# Design review: a nanobody against a Caulobacter DUF7673 protein

Target, a DUF7673 domain-containing protein from Caulobacter (possibly a single domain of it): MCVIARDLNESDSAMPMDEETQIALSRLVALAMDDTGASKAAADFLLAWWNAGDLGGFDLTQLWLLDDLAAGDMIQVFAFVARNNVYPDVVMDRAEIEALVRRWRPDQALAD

Starting nanobody (VHH): EVQLVESGGGLVQAGGSLRLSCVASGINIEDNAMAWYRQPPGNERDWVATIFQEHLYYADSVKGRFTVSRDNAKNTLYLQMNSLEPEDTATYYCWDLTNRIWGQGTLVTVSS

Computed backbone of the complex, before any changes:
């Protein structure tokens, strides 16, 4: 019940993202590696979080391509982004982010 | 302590097969999204395959030749690599997307 009652001292010693949100993010990253319209939607969301200026924003109507589970995962991660001023490299490995850029934004991968 | 330990790498002739293993300790990987990445000599670490529940995803370069699987009783992730090509030469890394842990890597060398 009182899972959120913990102190706000979360600088170095703890991840800012709780386990349920980490699981949602891991599912989105897995989905983003496939080649479907839902995969593109997941990738666009994650890359907009990383660098919308260079990699593009996220069109909200792409949520309509997701099944209920994937949409729920995206909503969970979106809530985390709304509450925490961190980029995805705090909660994802750089190799994962770079793989997404190479897969979905190949011209931008060369510019980086 | 939480660890992922890869094994099964080695020298193999083109056209051959290898099976890589990634044994997890300190965590249970049954419900986690798990992935294989590889780093060719002089290149960046790049995505190979992901397993999440019953869903399997593969990079285009390995589809039809590689199979990712999991044995939950042994807490082990596998990568079966068939029809190996010299371009498959790389250090292969196991990645747990949920717990955000890399293995140490296992070297695969494919000779012509």
């Amino acid at each position: 019940m009182c899972v959120i009652a913990r102190d706000l001292n979360e600088s170095d010693s703890a991840m800012p993202m709780d386990e349920e949100t980490q699981i949602a993010l891991s599912r989105l990253v897995a989905l983003a590696m496939d080649d479907t319209g839902a995969s593109k939607a997941a990738a666009d969301f994650l890359l907009a979080w990383w660098n919308a200026g260079d990699l593009g924003g996220f069109d909200l109507t792409q949520l309509w391509l997701l099944d209920d589970l994937a949409a729920g995962d995206m909503i969970q991660v979106f809530a985390f982004v709304a509450r925490n001023n961190v980029y995805p490299d705090v909660v994802m490995d750089r190799a994962e982010i770079e793989a997404l850029v190479r897969r979905w934004r190949p011209d931008q991968a060369l510019a980086d | 302590e939480v660890q992922l330990v890869e094994s099964g790498g080695g020298l193999v002739q083109a056209g051959g097969s290898l099976r890589l293993s990634c044994v997890a300790s300190g965590i249970n990987i049954e419900d986690n999204a798990m992935a294989w990445y590889r780093q060719p000599p002089g290149n960046e670490r790049d995505w190979v395959a992901t397993i999440f529940q019953e869903h399997l995803y593969y990079a285009d370069s390995v589809k039809g030749r590689f199979t990712v699987s999991r044995d939950n009783a042994k807490n082990t992730l596998y990568l079966q690599m068939n029809s190996l090509e010299p371009e498959d030469t790389a250090t292969y890394y196991c990645w747990d997307l949920t717990n955000r842990i890399w293995g140490q890597g296992t070297l695969v060398t494919v000779s012509s």

The site was mostly helical and drew on two stretches of the target, Gln22 to Asp35 and Asp89 to Arg103. Residues are numbered sequentially along each chain, not by an antibody scheme. All structures and binding outcomes here were computed by a predictive model, and none was measured experimentally.

On the first stretch, the binder's CDR2 placed Phe52 against target Arg27, Thr50 against Ala30, and Tyr57 against Ala30 and Asp34. In CDR3, Leu97 rested on target Ser26 and Val29, and Thr98 hydrogen-bonded to Ser26. Binder Trp95 and Arg100 reached the second stretch, between Val90 and Glu96. The framework also took part, through the aromatic residues Tyr37, Trp47 and Trp102 and through salt bridges to target Arg102 and Asp35.

Each round was compared with the reference, meaning the best design up to that point, initially the starting nanobody.

## Round 1: N28T and F52V

Together, N28T in CDR1 and F52V in CDR2 ranked far worse than the reference. Binder Asn28 had made no lasting contact, whereas the Phe52 ring had lain against target Arg27. The variant could not be placed reliably on the target. Loss of the ring was a plausible cause, but this round did not separate the substitutions.

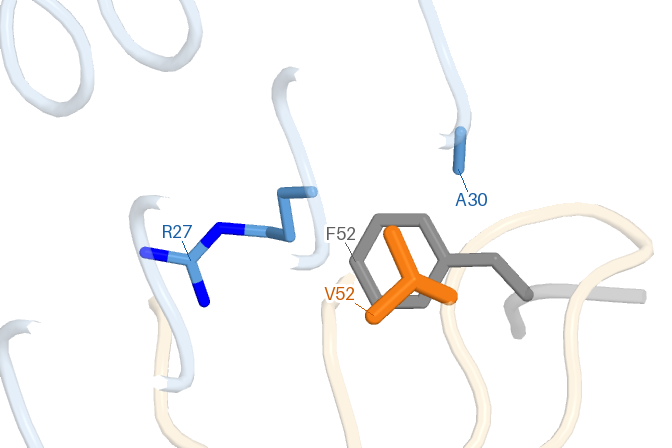
F52V near target Arg27 and Ala30, with the old side chain in gray, the new one in orange and target residues in blue. Each close-up shows one of several predicted models, with close polar atoms joined by dashes; a bond that most other predictions lack is treated as absent in the text.

## Round 2: Y57H

The CDR2 substitution Y57H was predicted to weaken binding greatly. Tyrosine had covered target Ala30 and Asp34, and with histidine no dependable binding arrangement emerged. The smaller, more polar ring may have been a poor cover for the alanine's methyl group.

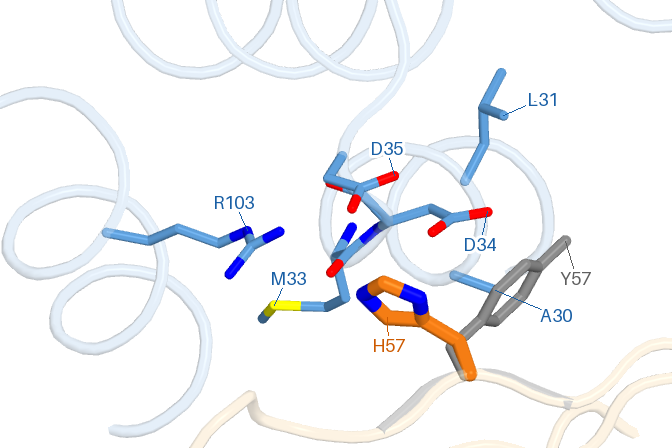
Y57H laid onto the earlier design's pose, with target Ala30, Met33, Asp34 and their neighbors.

## Round 3: Q53E

Q53E, also in CDR2, ranked far lower. Binder Gln53 had no persistent partner, so lost contacts did not explain why the modelled complex became uncertain. Glutamate is similar in size but negatively charged, which might have been unwelcome at a site bearing several acidic residues.

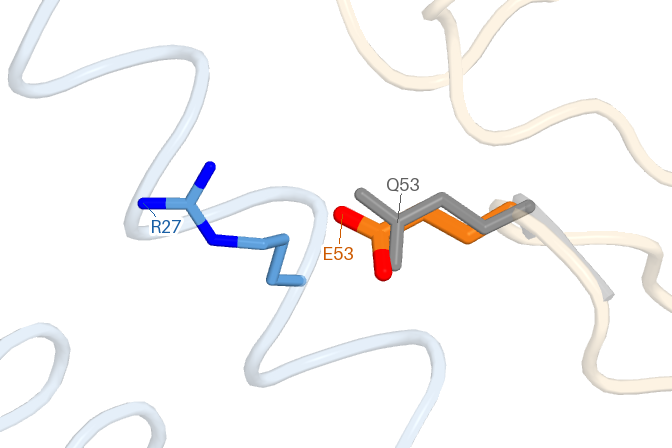
Q53E superimposed on the earlier design's pose, beside target Arg27.

## Round 4: F52G and Y57W

Combining F52G with Y57W was computed to be highly unfavorable. Glycine removed the side chain that had met target Arg27 and could have loosened CDR2, while tryptophan enlarged the ring that had met Ala30 and Asp34. The binder's position became unclear, and neither change could be blamed individually.

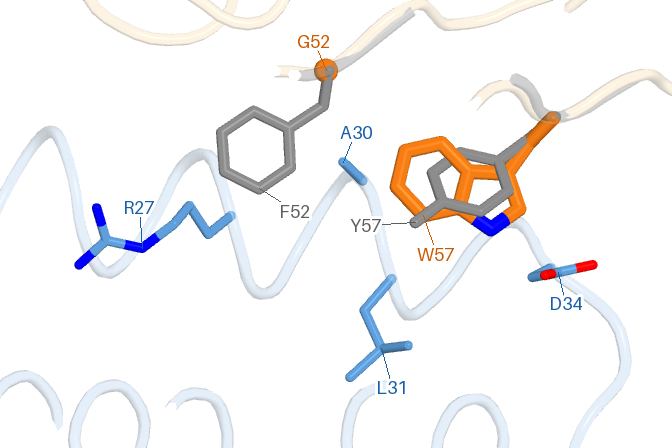
F52G and Y57W laid onto the earlier design's pose, with target Arg27, Ala30, Leu31 and Asp34.

## Round 5: N28T and L97G

The variant carrying N28T and L97G ranked far below the reference. Binder Leu97 had supplied nonpolar contact with target Ser26 and Val29, which glycine has no side chain to replace. That loss, or a more flexible CDR3, could explain the lack of a well-defined complex, although N28T may have contributed.

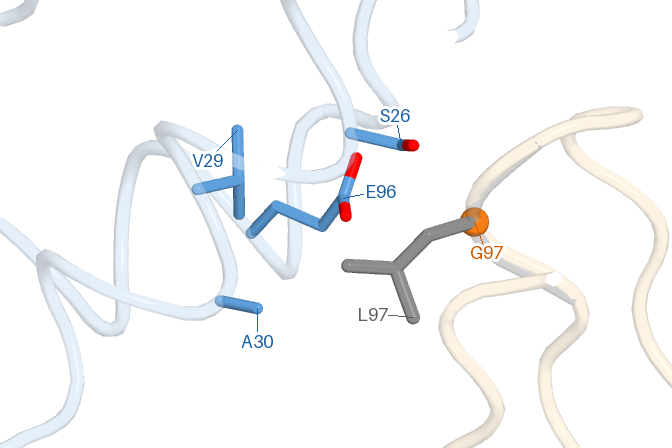
L97G overlaid on the earlier design's pose, with target Ser26, Val29, Ala30 and Glu96.

## Round 6: N32S and F52V

N32S with F52V was predicted to weaken binding sharply. Binder Asn32, in CDR1, had not engaged the target consistently, and the variant found no settled orientation. As in round 1, the ring facing target Arg27 was gone, so suspicion fell on the shared F52V.

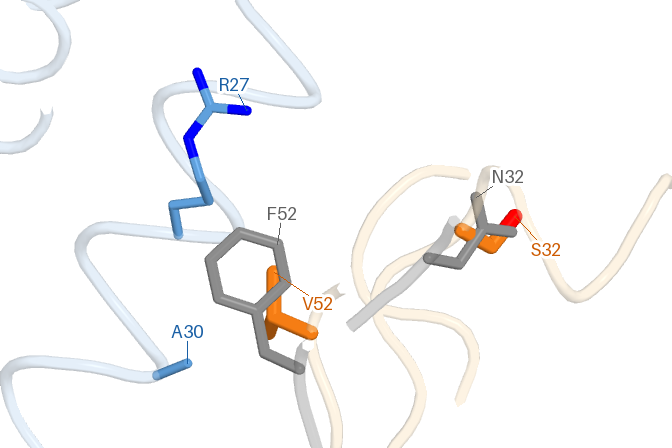
F52V and N32S, shown with target Arg27 and Ala30.

## Round 7: F52V

On its own, F52V ranked far worse. It was thus sufficient to unsettle the modelled complex without either CDR1 substitution. A flat aromatic ring can lie along an arginine side chain, and short, branched valine probably could not offer target Arg27 the same surface.

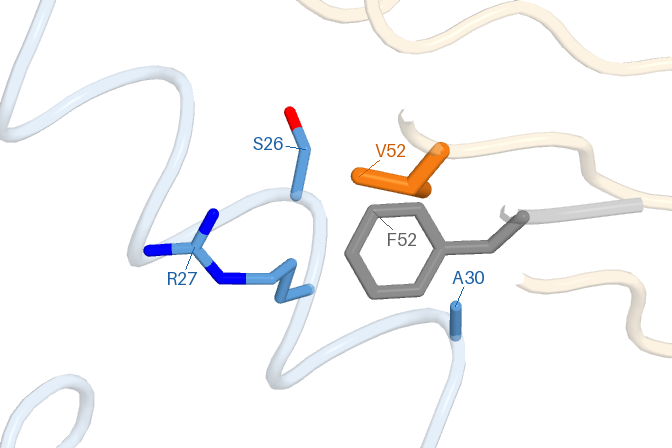
F52V beside target Ser26, Arg27 and Ala30.

## Round 8: L97R

L97R in CDR3 was predicted to strengthen binding greatly, and the variant became the reference. Arginine kept leucine's contacts with target Ser26 and Val29 and extended them to Leu25 and Glu96. It also hydrogen-bonded to Ser26 and the Val91 backbone and formed a salt bridge with Glu96. Its hydrocarbon stem apparently stood in for leucine, while its charged tip helped it span both stretches of the site.

Nearby, binder Phe52 gained contact with target Ser26, and binder Gln53 with Arg27. The hydrogen bonds from binder Thr98 to Ser26 and from binder Arg100 to the Val91 backbone disappeared as Arg97 took up those partners.

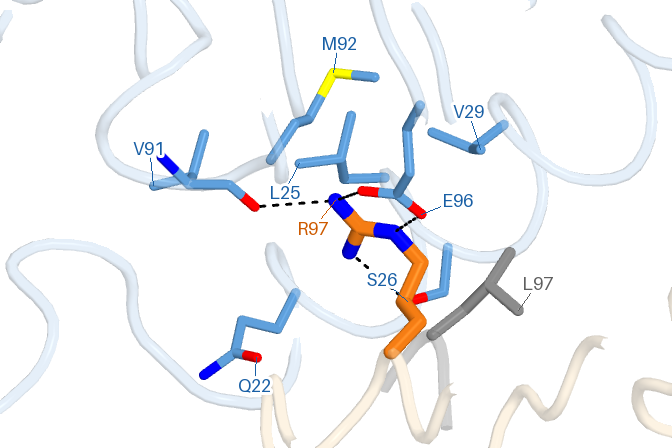
L97R among target Leu25, Ser26, Val29, Val91 and Glu96.

## Round 9: R97W

Against the new reference, R97W ranked far lower. No reliable complex was obtained. Tryptophan could not reproduce the salt bridge to target Glu96, and its rigid rings were probably ill suited to a space that flexible arginine had threaded.

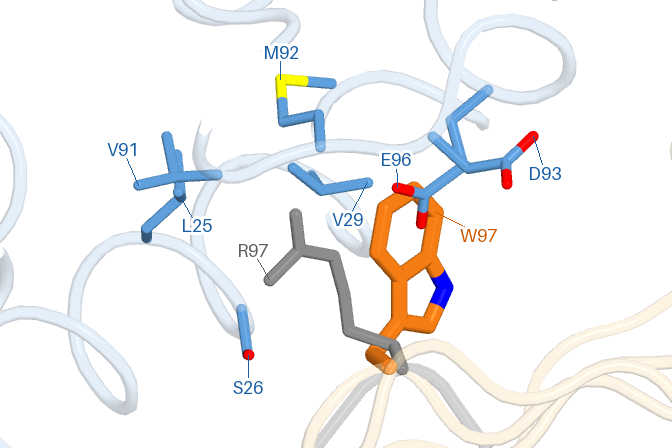
R97W laid onto the earlier design's pose, with target Leu25, Ser26, Val29, Val91 and Glu96.

## Round 10: R97V

R97V was computed to be strongly unfavorable. Valine's side chain could make none of arginine's polar bonds to target Ser26, Val91 and Glu96, and the binder's placement became doubtful. Since leucine had supported a complex without those bonds, valine's shorter reach or different branching probably mattered too.

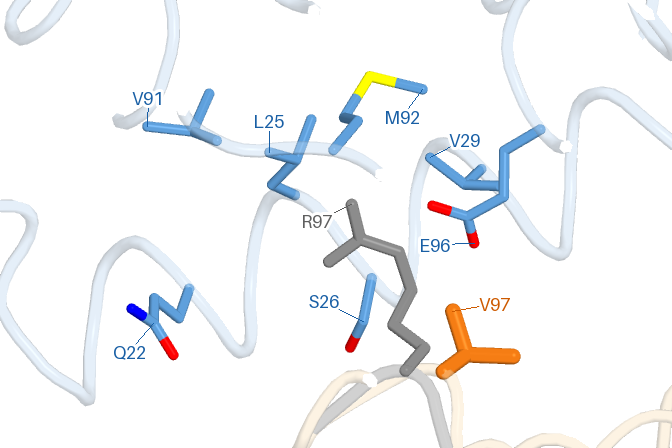
R97V with target Leu25, Ser26, Val29, Val91 and Glu96.

## Round 11: T50I and R97E

A large loss of binding was predicted for T50I with R97E. Binder Thr50 had only grazed target Ala30 in the reference, while Arg97 had paired with target Glu96. Glutamate at 97 would be expected to repel that partner, but the variant gave no trustworthy structure, and the effect of the bulkier Ile50 was not isolated.

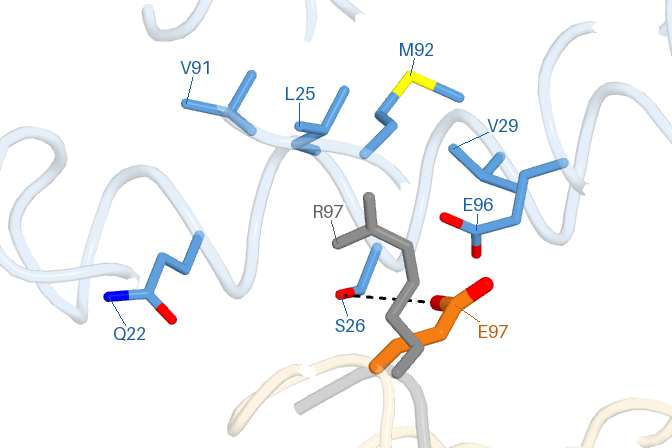
R97E shown with target Ser26, Val29, Val91, Met92 and Glu96.

## Round 12: R97Y

R97Y ranked far worse than the reference. Arginine's network around target Ser26 and Glu96 gave way to an ill-defined complex. Tyrosine can donate a hydrogen bond but carries no positive charge, and as with tryptophan, a stiff ring may have been an awkward shape here.

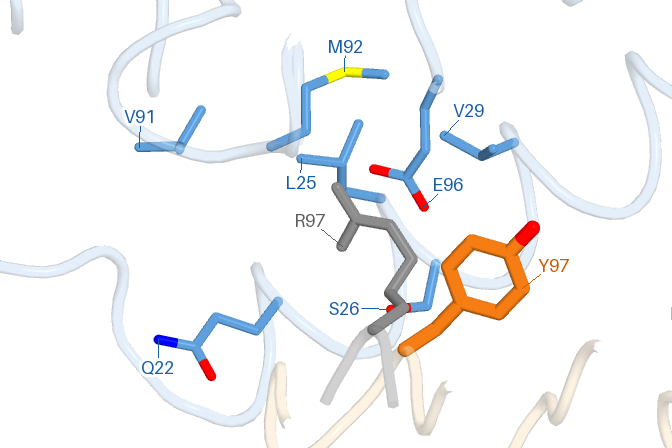
R97Y among target Gln22, Leu25, Ser26, Val29 and Glu96.

## Round 13: Y57L and R97Q

The pair Y57L and R97Q was computed to be very unfavorable. Leucine removed the ring over target Ala30 and Asp34, and glutamine, though polar, lacked the length and charge that arginine had brought to Glu96. Either change, or both, could have left the binder without a clear position.

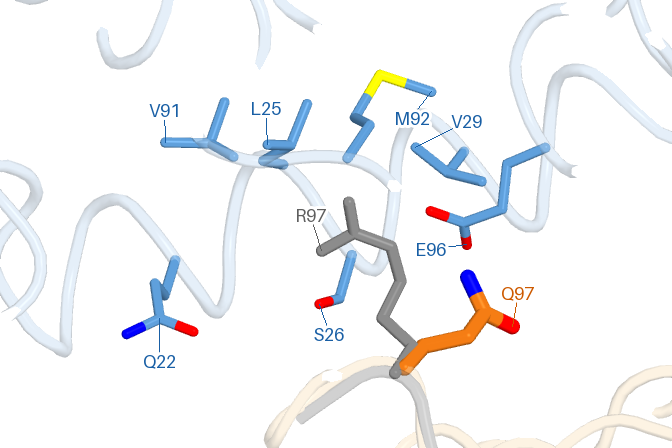
R97Q superimposed on the earlier design's pose, with target Leu25, Ser26, Val91 and Glu96.

## Round 14: F52L and Y57Q

With F52L and Y57Q, the design ranked far lower. Both CDR2 rings were lost, one from target Ser26 and Arg27 and the other from Ala30 and Asp34. Their separate effects were unresolved, but keeping binder Arg97 was not enough to preserve a convincing modelled complex.

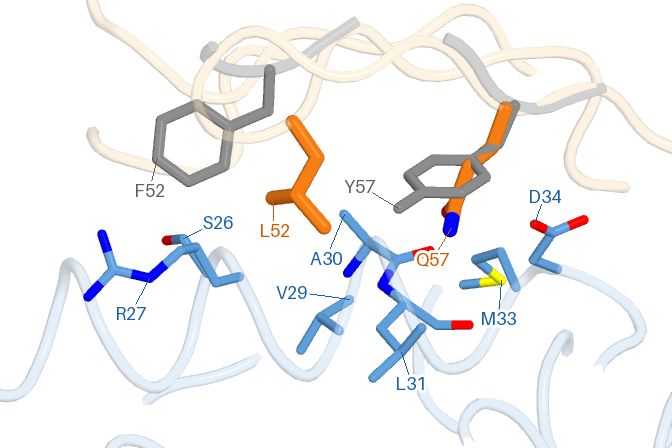
F52L and Y57Q laid onto the earlier design's pose, with target Ser26, Arg27, Ala30 and Asp34.

## Round 15: A33N and R97Y

A33N together with R97Y was predicted to weaken binding severely. Binder Ala33, in CDR1, had just brushed target Ser26. R97Y alone had already made the complex uncertain, so the same result here showed only that asparagine at 33 did not rescue it.

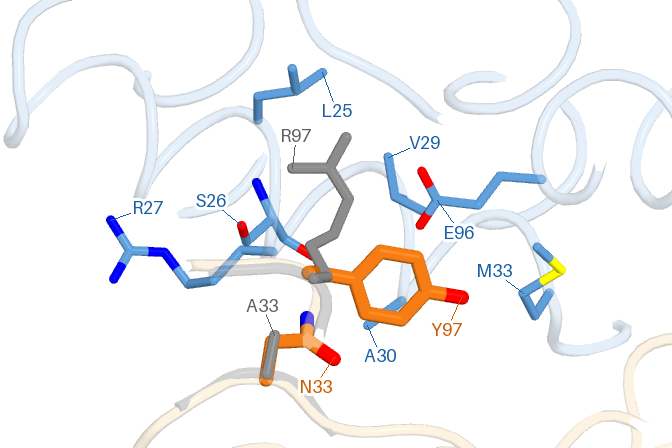
R97Y and A33N overlaid on the earlier design's pose, with target Ser26, Arg27, Val29, Ala30 and Glu96.

## Round 16: N32S and L56T

N32S with L56T ranked higher, and both substitutions were carried forward alongside L97R in a new reference. Neither position, in CDR1 and CDR2 respectively, held a stable target contact before or after, and binder Arg97 lost its packing against target Val29. The contacts therefore did not explain the gain. An indirect effect on loop shape was possible, but neither substitution could be credited alone.

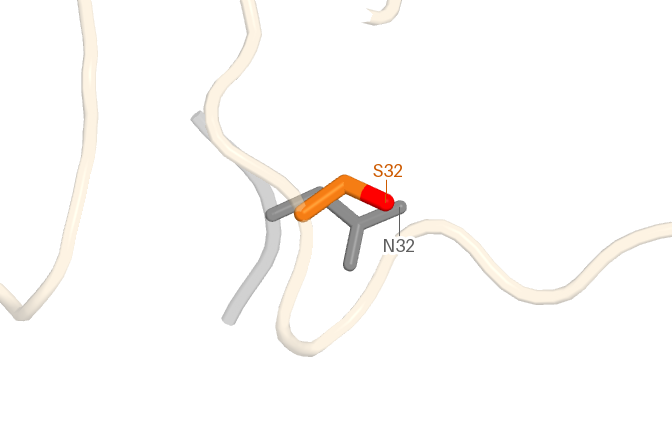
N32S, with no target residue close enough to be drawn.

## Round 17: R100I

R100I in CDR3 was computed to be highly unfavorable. Binder Arg100 had hydrogen-bonded to the backbone of target Val90 and leaned on Val91. The isoleucine variant could not be positioned with any certainty, which suggested that reach and a hydrogen-bond donor mattered more here than a nonpolar match to the valines.

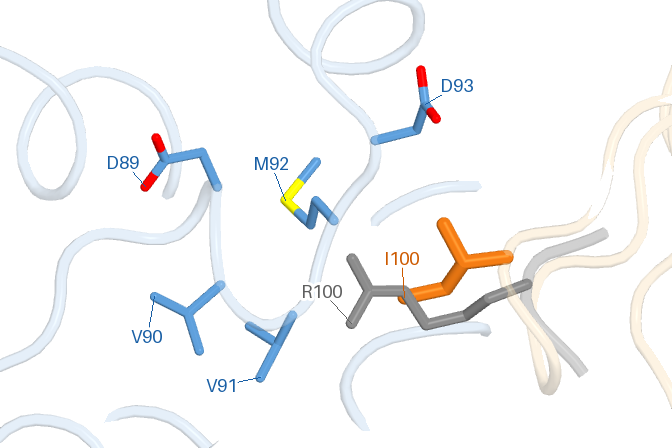
R100I laid onto the earlier design's pose, with target Asp89, Val90, Val91, Met92 and Asp93.

## Round 18: Y57W

Y57W ranked worse and was not kept. Tryptophan preserved tyrosine's contacts with target Ala30 and Asp34. Elsewhere, binder Phe52 gained contact with target Ile23, while binder Tyr37 lost contact with target Ala95. The larger ring seemed to fit locally but may have shifted the binder at the expense of framework packing.

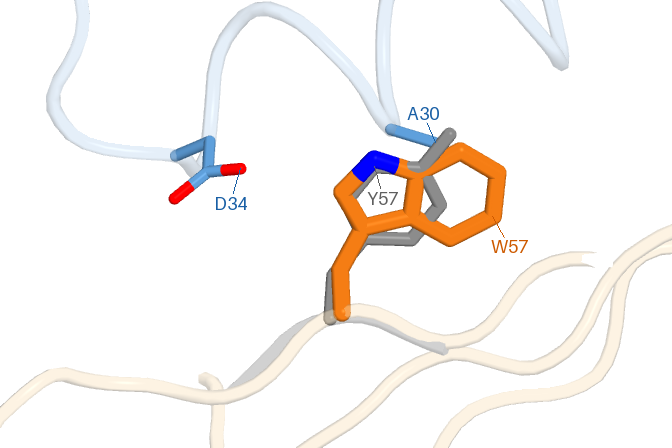
Y57W beside target Ala30 and Asp34.

## The resulting design

The best design overall was the reference from round 16, carrying N32S, L56T and L97R. It ranked far better than the starting nanobody, and its interface was predicted with confidence.

Final sequence: EVQLVESGGGLVQAGGSLRLSCVASGINIEDSAMAWYRQPPGNERDWVATIFQEHTYYADSVKGRFTVSRDNAKNTLYLQMNSLEPEDTATYYCWDRTNRIWGQGTLVTVSS

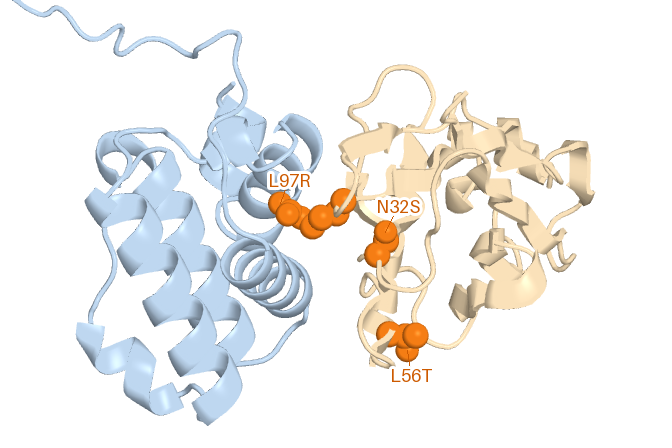
The whole final complex, with the target in pale blue, the binder in pale orange and the side chains changed by N32S, L56T and L97R as orange spheres.

## What this target wants from a binder

The predictions most clearly favored arginine at binder position 97, where a long, flexible, positive side chain lay against target Leu25 and Ser26 and bonded to Glu96 and the Val91 backbone. They also favored keeping binder Arg100, with its hydrogen bond to the target's Val90 backbone. In CDR2 they preferred aromatic rings: Phe52 against target Ser26 and Arg27, and Tyr57 over Ala30 and Asp34. Neutral Gln53, which hydrogen-bonded to target Arg27 in the final model, was preferred to glutamate. Binder Ser32 and Thr56 were favored as a pair, for reasons that remained unclear.

Much of the remaining modelled interface was never varied, so its preferences went untested. Binder Tyr37, Trp95 and Trp102 covered the patch formed by target Asp93, Ala95 and Glu96, and binder Trp47 covered Met33. Salt bridges joined binder Asp46 to target Arg102, Asp60 to Arg103, and Lys63 to Asp34 and Asp35. Binder Glu44 and Asp60 also sat near like charges, target Glu98 and Asp35 respectively.

The predictions argued against valine or the bulky tyrosine and tryptophan at binder position 97, valine at 52, glutamate at 53 and isoleucine at 100. At 57 they favored tyrosine over both the smaller histidine and the larger tryptophan.